User: Which surface of the target does this minibinder cover? The target is a response regulator from Paraburkholderia.

Target sequence: MREKSVRTKTVCVIDDELAIRQSTMAMARSLGYHAYAFACAEDFLTSGVPERIDCLVCDIQMSGMSGTALLSHMRTLGEVVPFIFVSGHVTAHDHLVISRYDAPLLEKPIEPDELAALLVTILGTP

Starting binder: PPRPGETPEEREERKERLGRSVPRVAERLHRQLQRARASGASEEEIRELEEELLYFLVYYAEAL

The two are predicted to dock like this:
């Protein structure tokens, strides 16, 4: 049973590869969420969007600010937005980071059912 | 493309999962596009939905 005034949840995607960024946003929208996308963490941070999102799907390995650096930065600002990390190559370092932050990680190419399950767990069904 | 450390059997299982899930998402995106067209959505909105579907299909064609 849903609340009477259920607000549509918003997913933000950050990935420097256009095709991945667009396909990930499409997957989120196919499930019924709103979605925004940025090519880098810096654009996201300066956009005015950070306070209005409910989940961030973020590439770990980006030029400039990495996904894990972005998470650390937002936590120091008091933002508690859940992260789902994505990576094309999962290293031992990546596993340490995930354990430290207790954030789920998806390997590229993202399996749609895995992303859907995480989003539904974090955000609920739209 | 295989993932690091993935066995041939694990890769085949992943490809089978993608073979089921990717068409399902594509169908949802197609229905969203058709609903937007039927409801008179703006040309910009329609274009965005078309691009999302195209990028999704192209990206996952390489994964299958």
């Amino acid at each position: 049973m849903r609340e009477k005034s259920v607000r549509t949840k918003t997913v933000c995607v950050i990935d420097d590869e256009l095709a991945i960024r667009q396909s990930t946003m499409a997957m989120a929208r196919s499930l019924g969420y709103h979605a925004y996308a940025f090519a880098c963490a810096e654009d996201f941070l300066t956009s005015g969007v950070p306070e209005r999102i409910d989940c961030l799907v973020c590439d770990i390995q980006m030029s400039g600010m990495s996904g894990t650096a972005l998470l650390s930065h937002m936590r120091t600002l008091g933002e508690v937005v859940p992260f789902i990390f994505v990576s094309g190559h999962v290293t031992a370092h990546d596993h340490l980071v995930i354990s430290r932050y207790d954030a789920p990680l998806l390997e590229k190419p993202i399996e749609p059912d895995e992303l859907a399950a995480l989003l539904v767990t974090i955000l609920g069904t739209p | 493309p295989p993932r690091p450390g993935e066995t041939p059997e694990e890769r085949e299982e992943r490809k089978e999962r993608l073979g089921r899930s990717v068409p399902r998402v594509a169908e949802r995106l197609h229905r969203q596009l058709q609903r937007a067209r039927a409801s008179g959505a703006s040309e910009e909105e329609i274009r965005e939905l078309e691009e999302e579907l195209l990028y999704f299909l192209v990206y996952y064609a390489e994964a299958l």

Model: Its two helices and leading loop cover a target helix, from Ala19 to Ser30, and a neighbouring stretch from Glu107 to Asp113, rich in prolines and acidic residues. All structures and outcomes here are computed predictions, with no binding measured.

User: Taking the starting binder as the baseline, how do Leu18 to His and Val22 to Met rate together: helpful, harmful or neutral?

Model: Very harmful, by prediction. The binder's Leu18 and Val22 rest against the target's Glu111 and Pro112, and the mutant has no reliable placement. Either swap could be disturbing that fit.

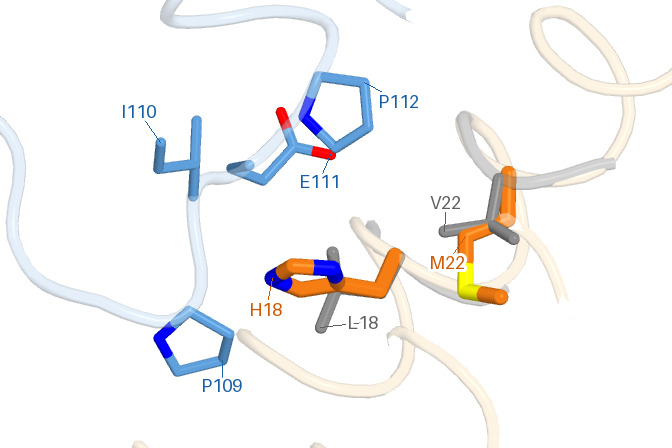
Leu18 to His and Val22 to Met, with old side chains gray, new ones orange, and target residues Pro109 to Pro112 blue. Only one of the repeated predictions is pictured each time, with dashes for its possible hydrogen bonds; the text counts only contacts that most of the models share.

User: Does Phe56 to Lys undermine what the baseline does well?

Model: Yes, severely, in the prediction. The ring lies against the target's Ser23 and Met27, and with lysine no convincing complex forms. This patch probably suits a hydrophobic group better than a charge.

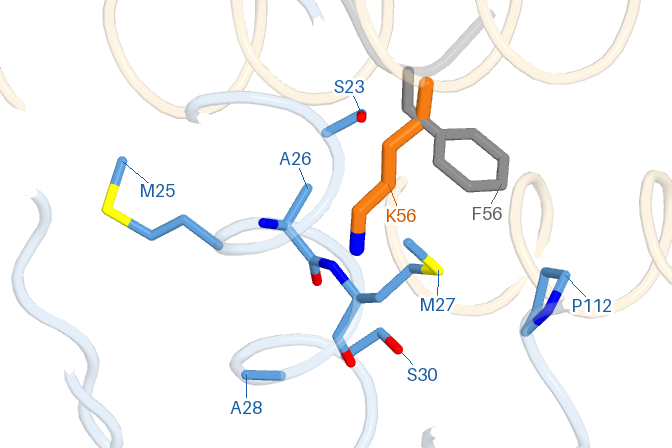
Phe56 to Lys, overlaid on the earlier pose, near target Ser23 and Met27.

User: With Leu18 to Asn, Arg28 to Gln and Phe56 to Asn, is binding tighter or looser?

Model: Far looser than the baseline, as modelled, with no dependable pose. The original residues touch the target's Glu111, Ser30, Ser23 and Met27. Losing two hydrophobic side chains is a plausible cause, though no swap is isolated.

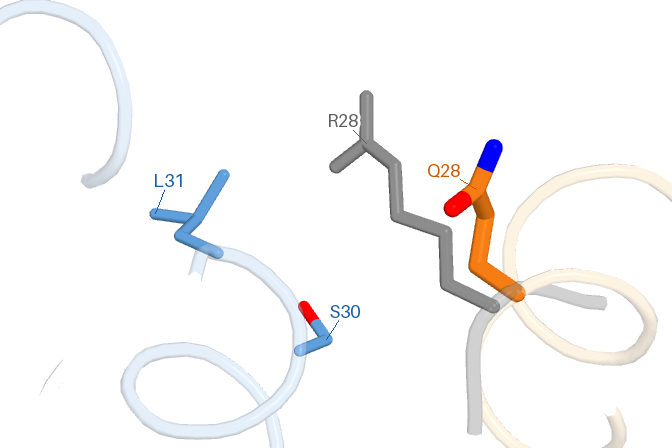
Arg28 to Gln, overlaid on the earlier pose, near target Ser30 and Leu31.

User: Would the Arg14 to Met mutant bind better or worse?

Model: About the same, by prediction, so the baseline stays. Methionine keeps the contact with target Glu111. The binder's Arg17 gains a salt bridge to target Glu114 while its Arg3 loses those to Glu107 and Glu111, perhaps an even trade.

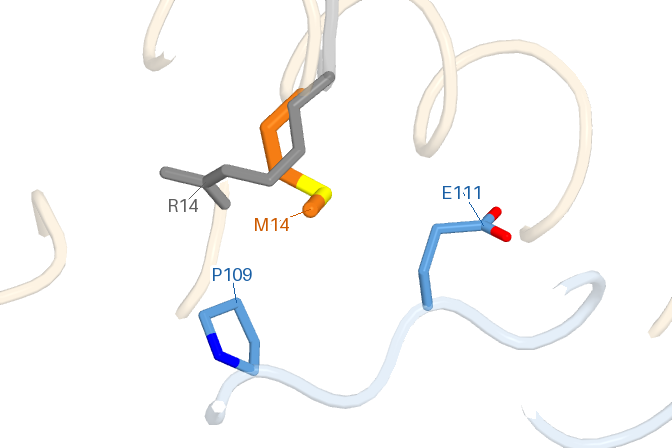
Arg14 to Met beside target Pro109 and Glu111.

User: Would Arg14 to Tyr, Ser21 to His and Gln32 to Glu help or hurt?

Model: They are predicted to hurt badly. In the baseline, these positions meet the target's Glu111, Pro112 and Arg29 backbone, respectively. The mutant cannot be placed with confidence, leaving the responsible swap unclear.

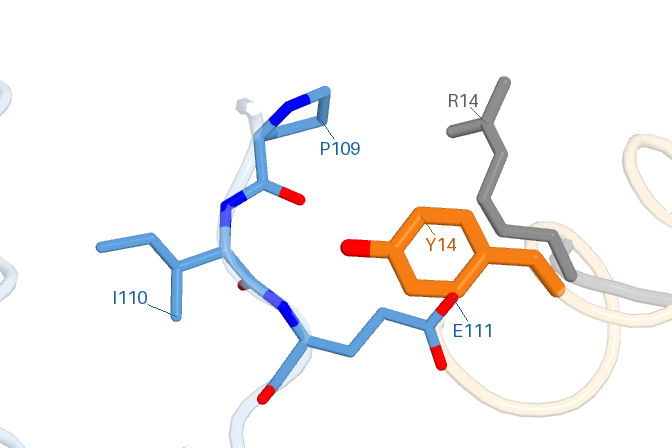
Arg14 to Tyr, overlaid on the earlier pose, near target Pro109 and Glu111.

User: Does Arg28 to Leu favour or disfavour binding?

Model: It disfavours predicted binding. Leucine still touches target Ser30, while the binder's Glu52 loses contact with target Ala26. The contacts explain little, though a polar side chain may suit this spot better.

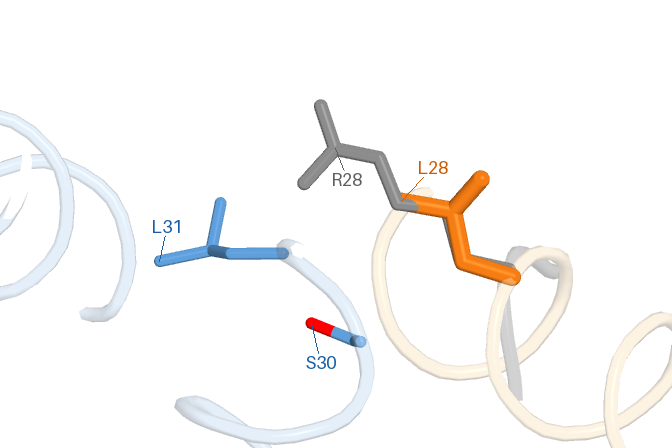
Arg28 to Leu beside target Ser30 and Leu31.

User: How do Arg28 to Val, Glu52 to Trp and Phe56 to Trp rate?

Model: Very harmful, as computed, with no trustworthy pose. All three positions face the target helix, and the swaps remove the binder's Glu52 salt bridge to target Arg29. Two tryptophans may also be too bulky there.

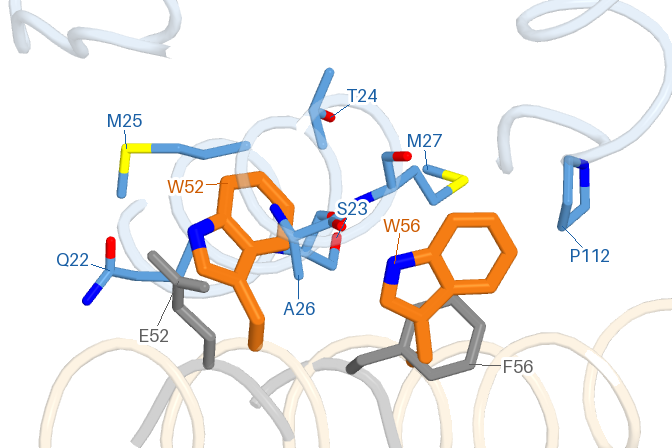
Phe56 to Trp and Glu52 to Trp, overlaid on the earlier pose, near target Ser23, Ala26 and Met27.

User: Do Arg3 to Asn and Val25 to Ile undermine the baseline?

Model: Yes, the predicted loss is large. Arg3 forms salt bridges with target Glu107 and Glu111 and hydrogen bonds to the nearby backbone, whereas the shorter, neutral asparagine only grazes that loop. Ile25 keeps target Pro112 but loses Met27, so both swaps may contribute.

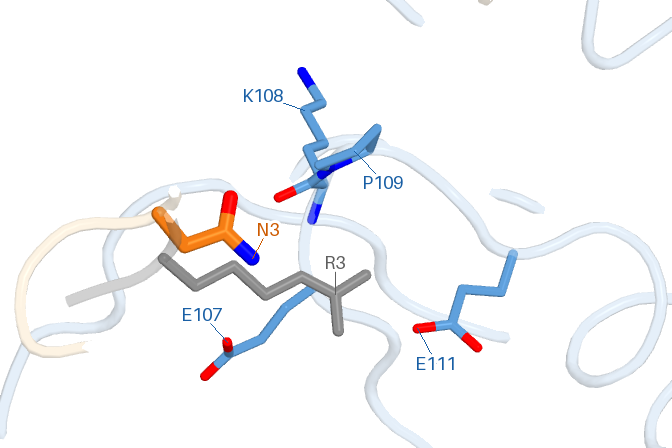
Arg3 to Asn beside target Glu107, Pro109 and Glu111.

User: Is binding tighter or looser with Arg3 to Tyr, Ser21 to Arg and Tyr59 to Trp?

Model: It is expected to be far looser, and no credible pose emerges. Arg3's salt bridges are forfeited, and larger residues must fit where Ser21 meets target Pro112 and Tyr59 meets target Ile20, Ser23 and Pro109. Any of these could matter.

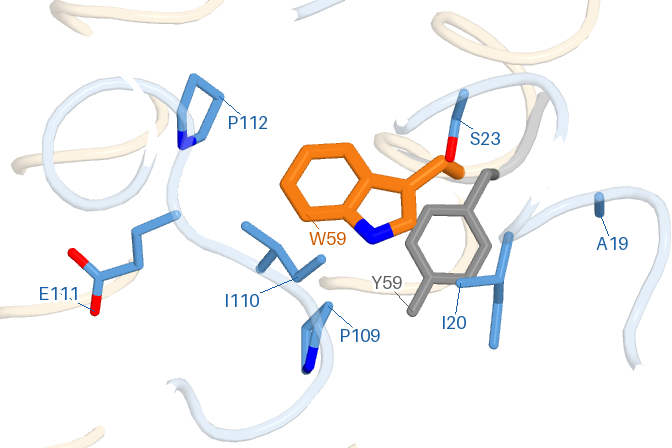
Tyr59 to Trp, overlaid on the earlier pose, near target Ile20, Ser23 and Pro109.

User: Would a mutant with Pro1 to Leu and Arg28 to Asn bind better or worse?

Model: Better, by prediction, and it becomes the baseline. Leu1 reaches target Pro109, where proline had no lasting contact, and Asn28 stays against target Ser30. The binder's Val25, Leu29 and Tyr55 gain contacts along the target helix, although its Arg3 loses the Glu107 salt bridge and its Tyr60 loses Pro112. Neither swap can take sole credit.

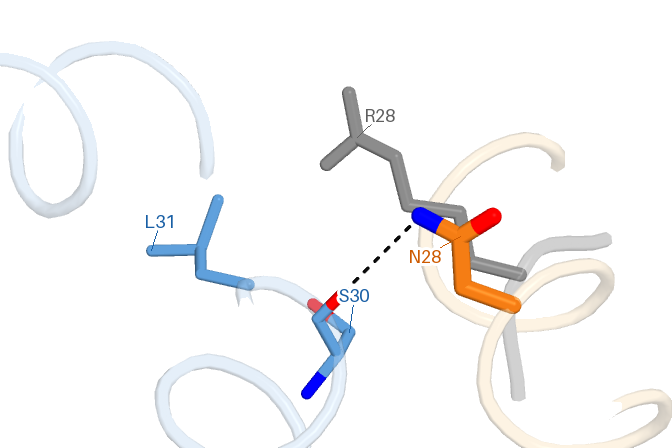
Arg28 to Asn beside target Ser30 and Leu31.

User: Would Arg14 to Phe help or hurt?

Model: It helps in the prediction and is carried forward. The ring covers target Pro109 as well as Glu111. The binder's Arg17 gains a salt bridge to target Glu114 and its Ser21 a hydrogen bond to Glu111, while its Arg3 loses the Glu111 bridge. Methionine made little difference on the earlier baseline, suggesting that an aromatic face against proline matters more than removing the charge.

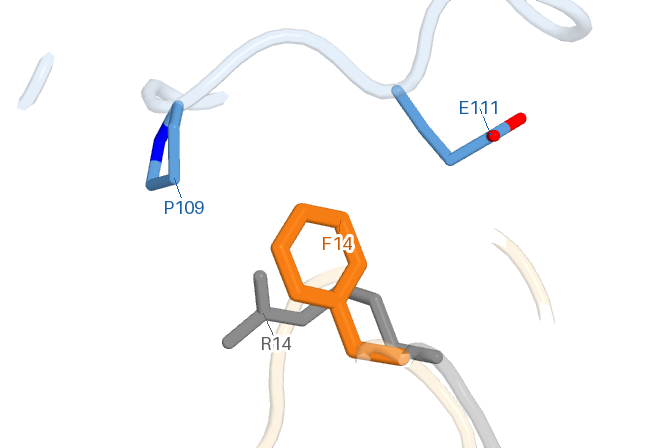
Arg14 to Phe beside target Pro109 and Glu111.

User: Do Pro2 to Lys, Glu52 to Ile and Tyr55 to Asp favour or disfavour binding?

Model: Together they favour predicted binding, and all three join the baseline. Ile52 gives up the salt bridge to target Arg29 but still lies against Met25, Ala26 and Arg29. Asp55 trades tyrosine's wider coverage, including target Leu18 and Ala19, for a hydrogen bond to Gln22. Lys2 only brushes target Pro109. The gain may come from the second helix, but the swaps are not separated.

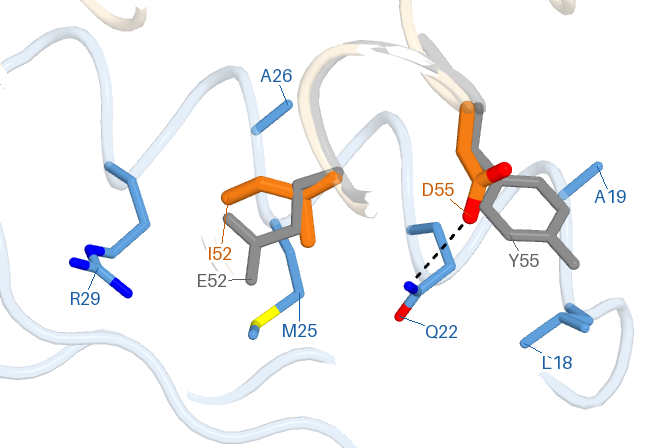
Glu52 to Ile and Tyr55 to Asp beside target Gln22, Met25, Ala26 and Arg29.

User: How does Val25 to Leu rate?

Model: Very harmful, as modelled. Valine touches target Ser30, leucine adds Met27 and Pro112, and the binder's Glu48 gains a salt bridge to target Arg29. These added contacts do not explain the loss, though crowding is possible.

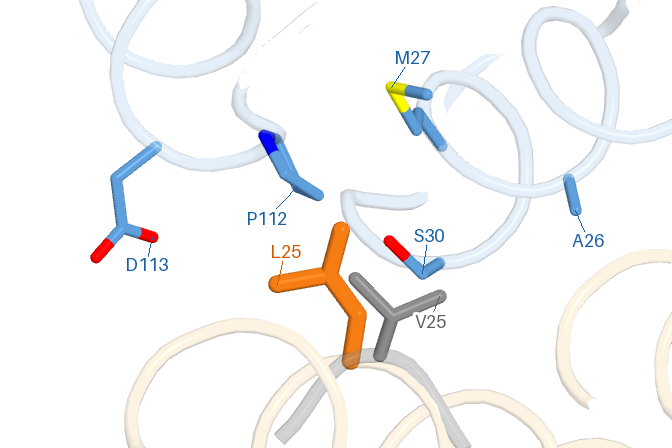
Val25 to Leu beside target Met27, Ser30 and Pro112.

User: Does Ile52 to Leu undermine the baseline?

Model: No, it keeps pace in the prediction, and Ile52 stays. Leucine retains target Met25 and Ala26 and exchanges Arg29 for Gln22, so this position seems to accept either hydrophobic shape.

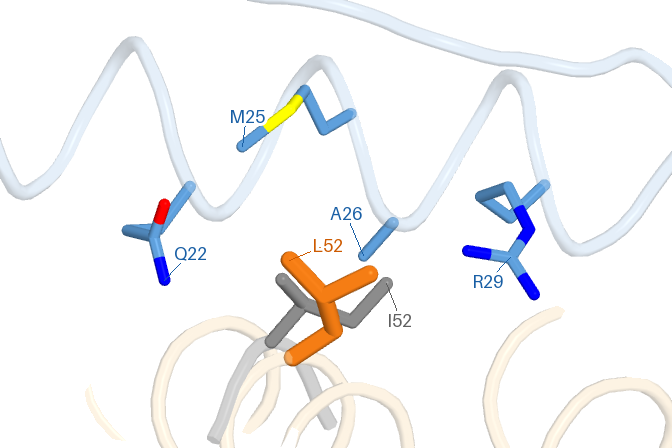
Ile52 to Leu beside target Gln22, Met25, Ala26 and Arg29.

User: Does Ser21 to Arg alone make binding tighter or looser?

Model: Much looser, by prediction. Arginine gains a salt bridge to target Asp113 but drops serine's hydrogen bond to Glu111. The binder's Arg17 and Arg24 also lose their bridges to target Glu114 and Asp113. The added charge appears to displace existing pairings.

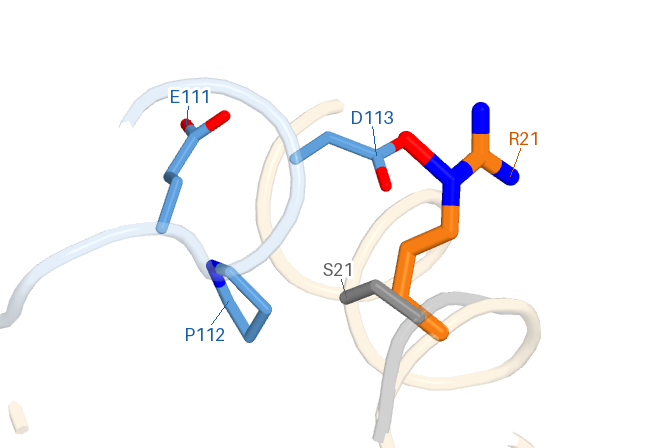
Ser21 to Arg beside target Glu111, Pro112 and Asp113.

User: Would the mutant with Leu1 to Ile and Phe56 to Asn bind better or worse?

Model: Far worse, as computed, with no reliable pose. Leu1 touches target Pro109, while Phe56 now sits among target Ser23, Ala26, Met27 and Pro112. Given the lysine result, losing the ring is the likelier cause.

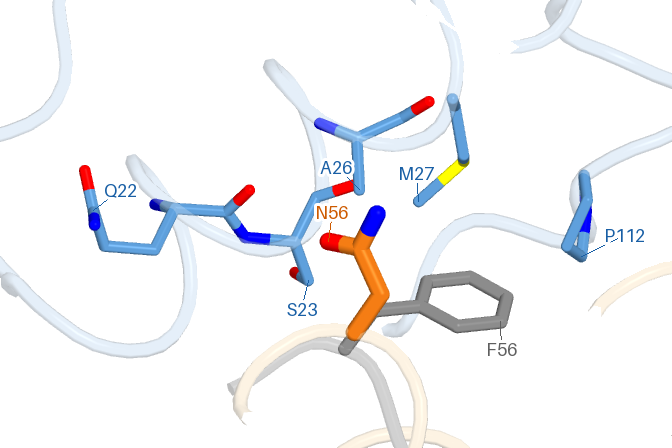
Phe56 to Asn, overlaid on the earlier pose, near target Ser23, Met27 and Pro112.

User: Would Leu29 to Tyr, Glu51 to Ile and Asp55 to Pro help or hurt?

Model: They hurt greatly in the prediction. The binder shifts, and none of the new residues holds a contact. Leu29's packing against target Ala26, Arg29 and Ser30 disappears, as does Asp55's hydrogen bond to target Gln22, which Glu51 only skims. Tyrosine's bulk or proline's disruption of the helix could be responsible.

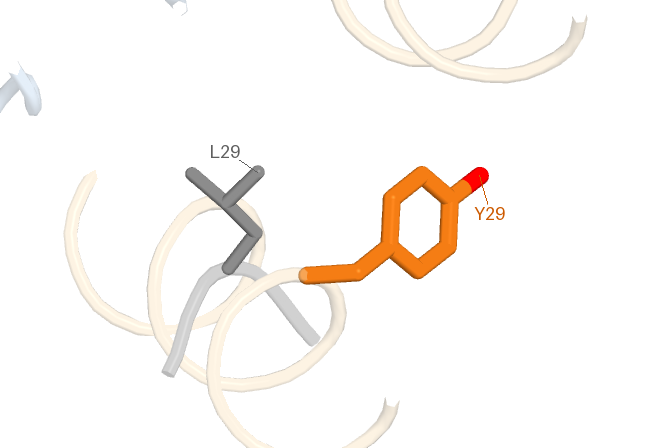
Leu29 to Tyr, with the old binder overlaid on the new pose and no target residue close enough to draw.

User: Does Leu29 to Asp favour or disfavour binding?

Model: It strongly disfavours predicted binding, leaving no convincing pose. Aspartate probably cannot replace leucine's nonpolar packing against target Ala26, Arg29 and Ser30, even with a positive charge nearby.

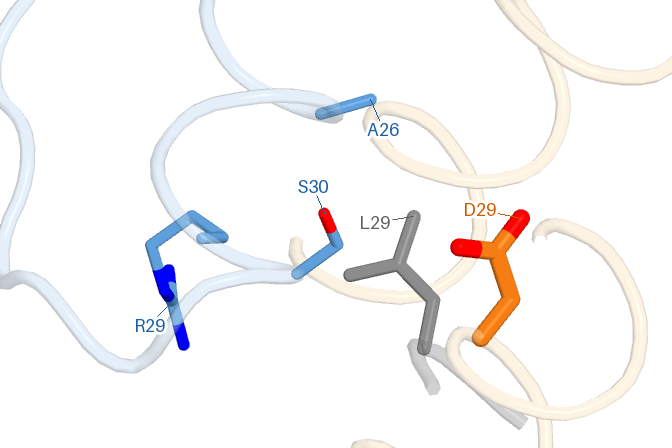
Leu29 to Asp, overlaid on the earlier pose, near target Ala26, Arg29 and Ser30.

User: Which design is best overall?

Model: The one carrying Pro1 to Leu, Pro2 to Lys, Arg14 to Phe, Arg28 to Asn, Glu52 to Ile and Tyr55 to Asp. It is predicted to be far better than the start, with a confidently modelled interface.

Final binder: LKRPGETPEEREEFKERLGRSVPRVAENLHRQLQRARASGASEEEIRELEEILLDFLVYYAEAL

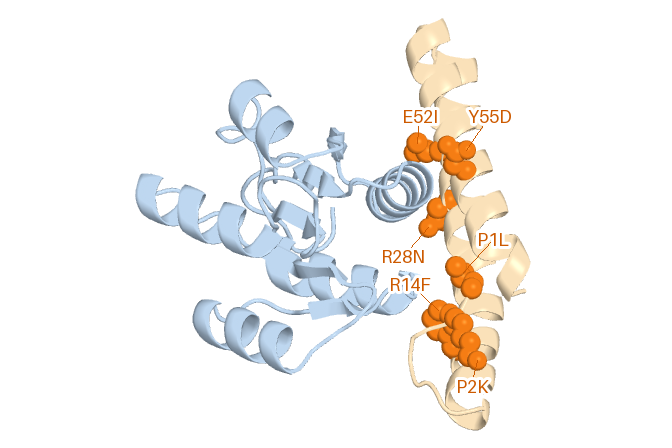
The final complex, with the target pale blue, the binder pale orange and changed side chains as orange spheres.

User: What does this target want from a binder?

Model: The predictions favour a hydrophobic centre against the target helix: the binder's Phe56 and Leu29, a compact Val25, and isoleucine or leucine at 52. Around it, binder Asn28 and Asp55 hydrogen bond to the target's Ser30 backbone and Gln22, though both arrive alongside other swaps. Binder Tyr59 and Tyr60 span the target's helix and loop, but neither is tested alone.

Along the acidic stretch, the predictions favour phenylalanine at binder position 14 against target Pro109, a small hydrogen-bonding serine at 21, and arginines at 3, 17 and 24 paired with target Glu114 and Asp113. They argue against replacing Phe56, putting an acid at 29, enlarging Val25 or adding an arginine at 21.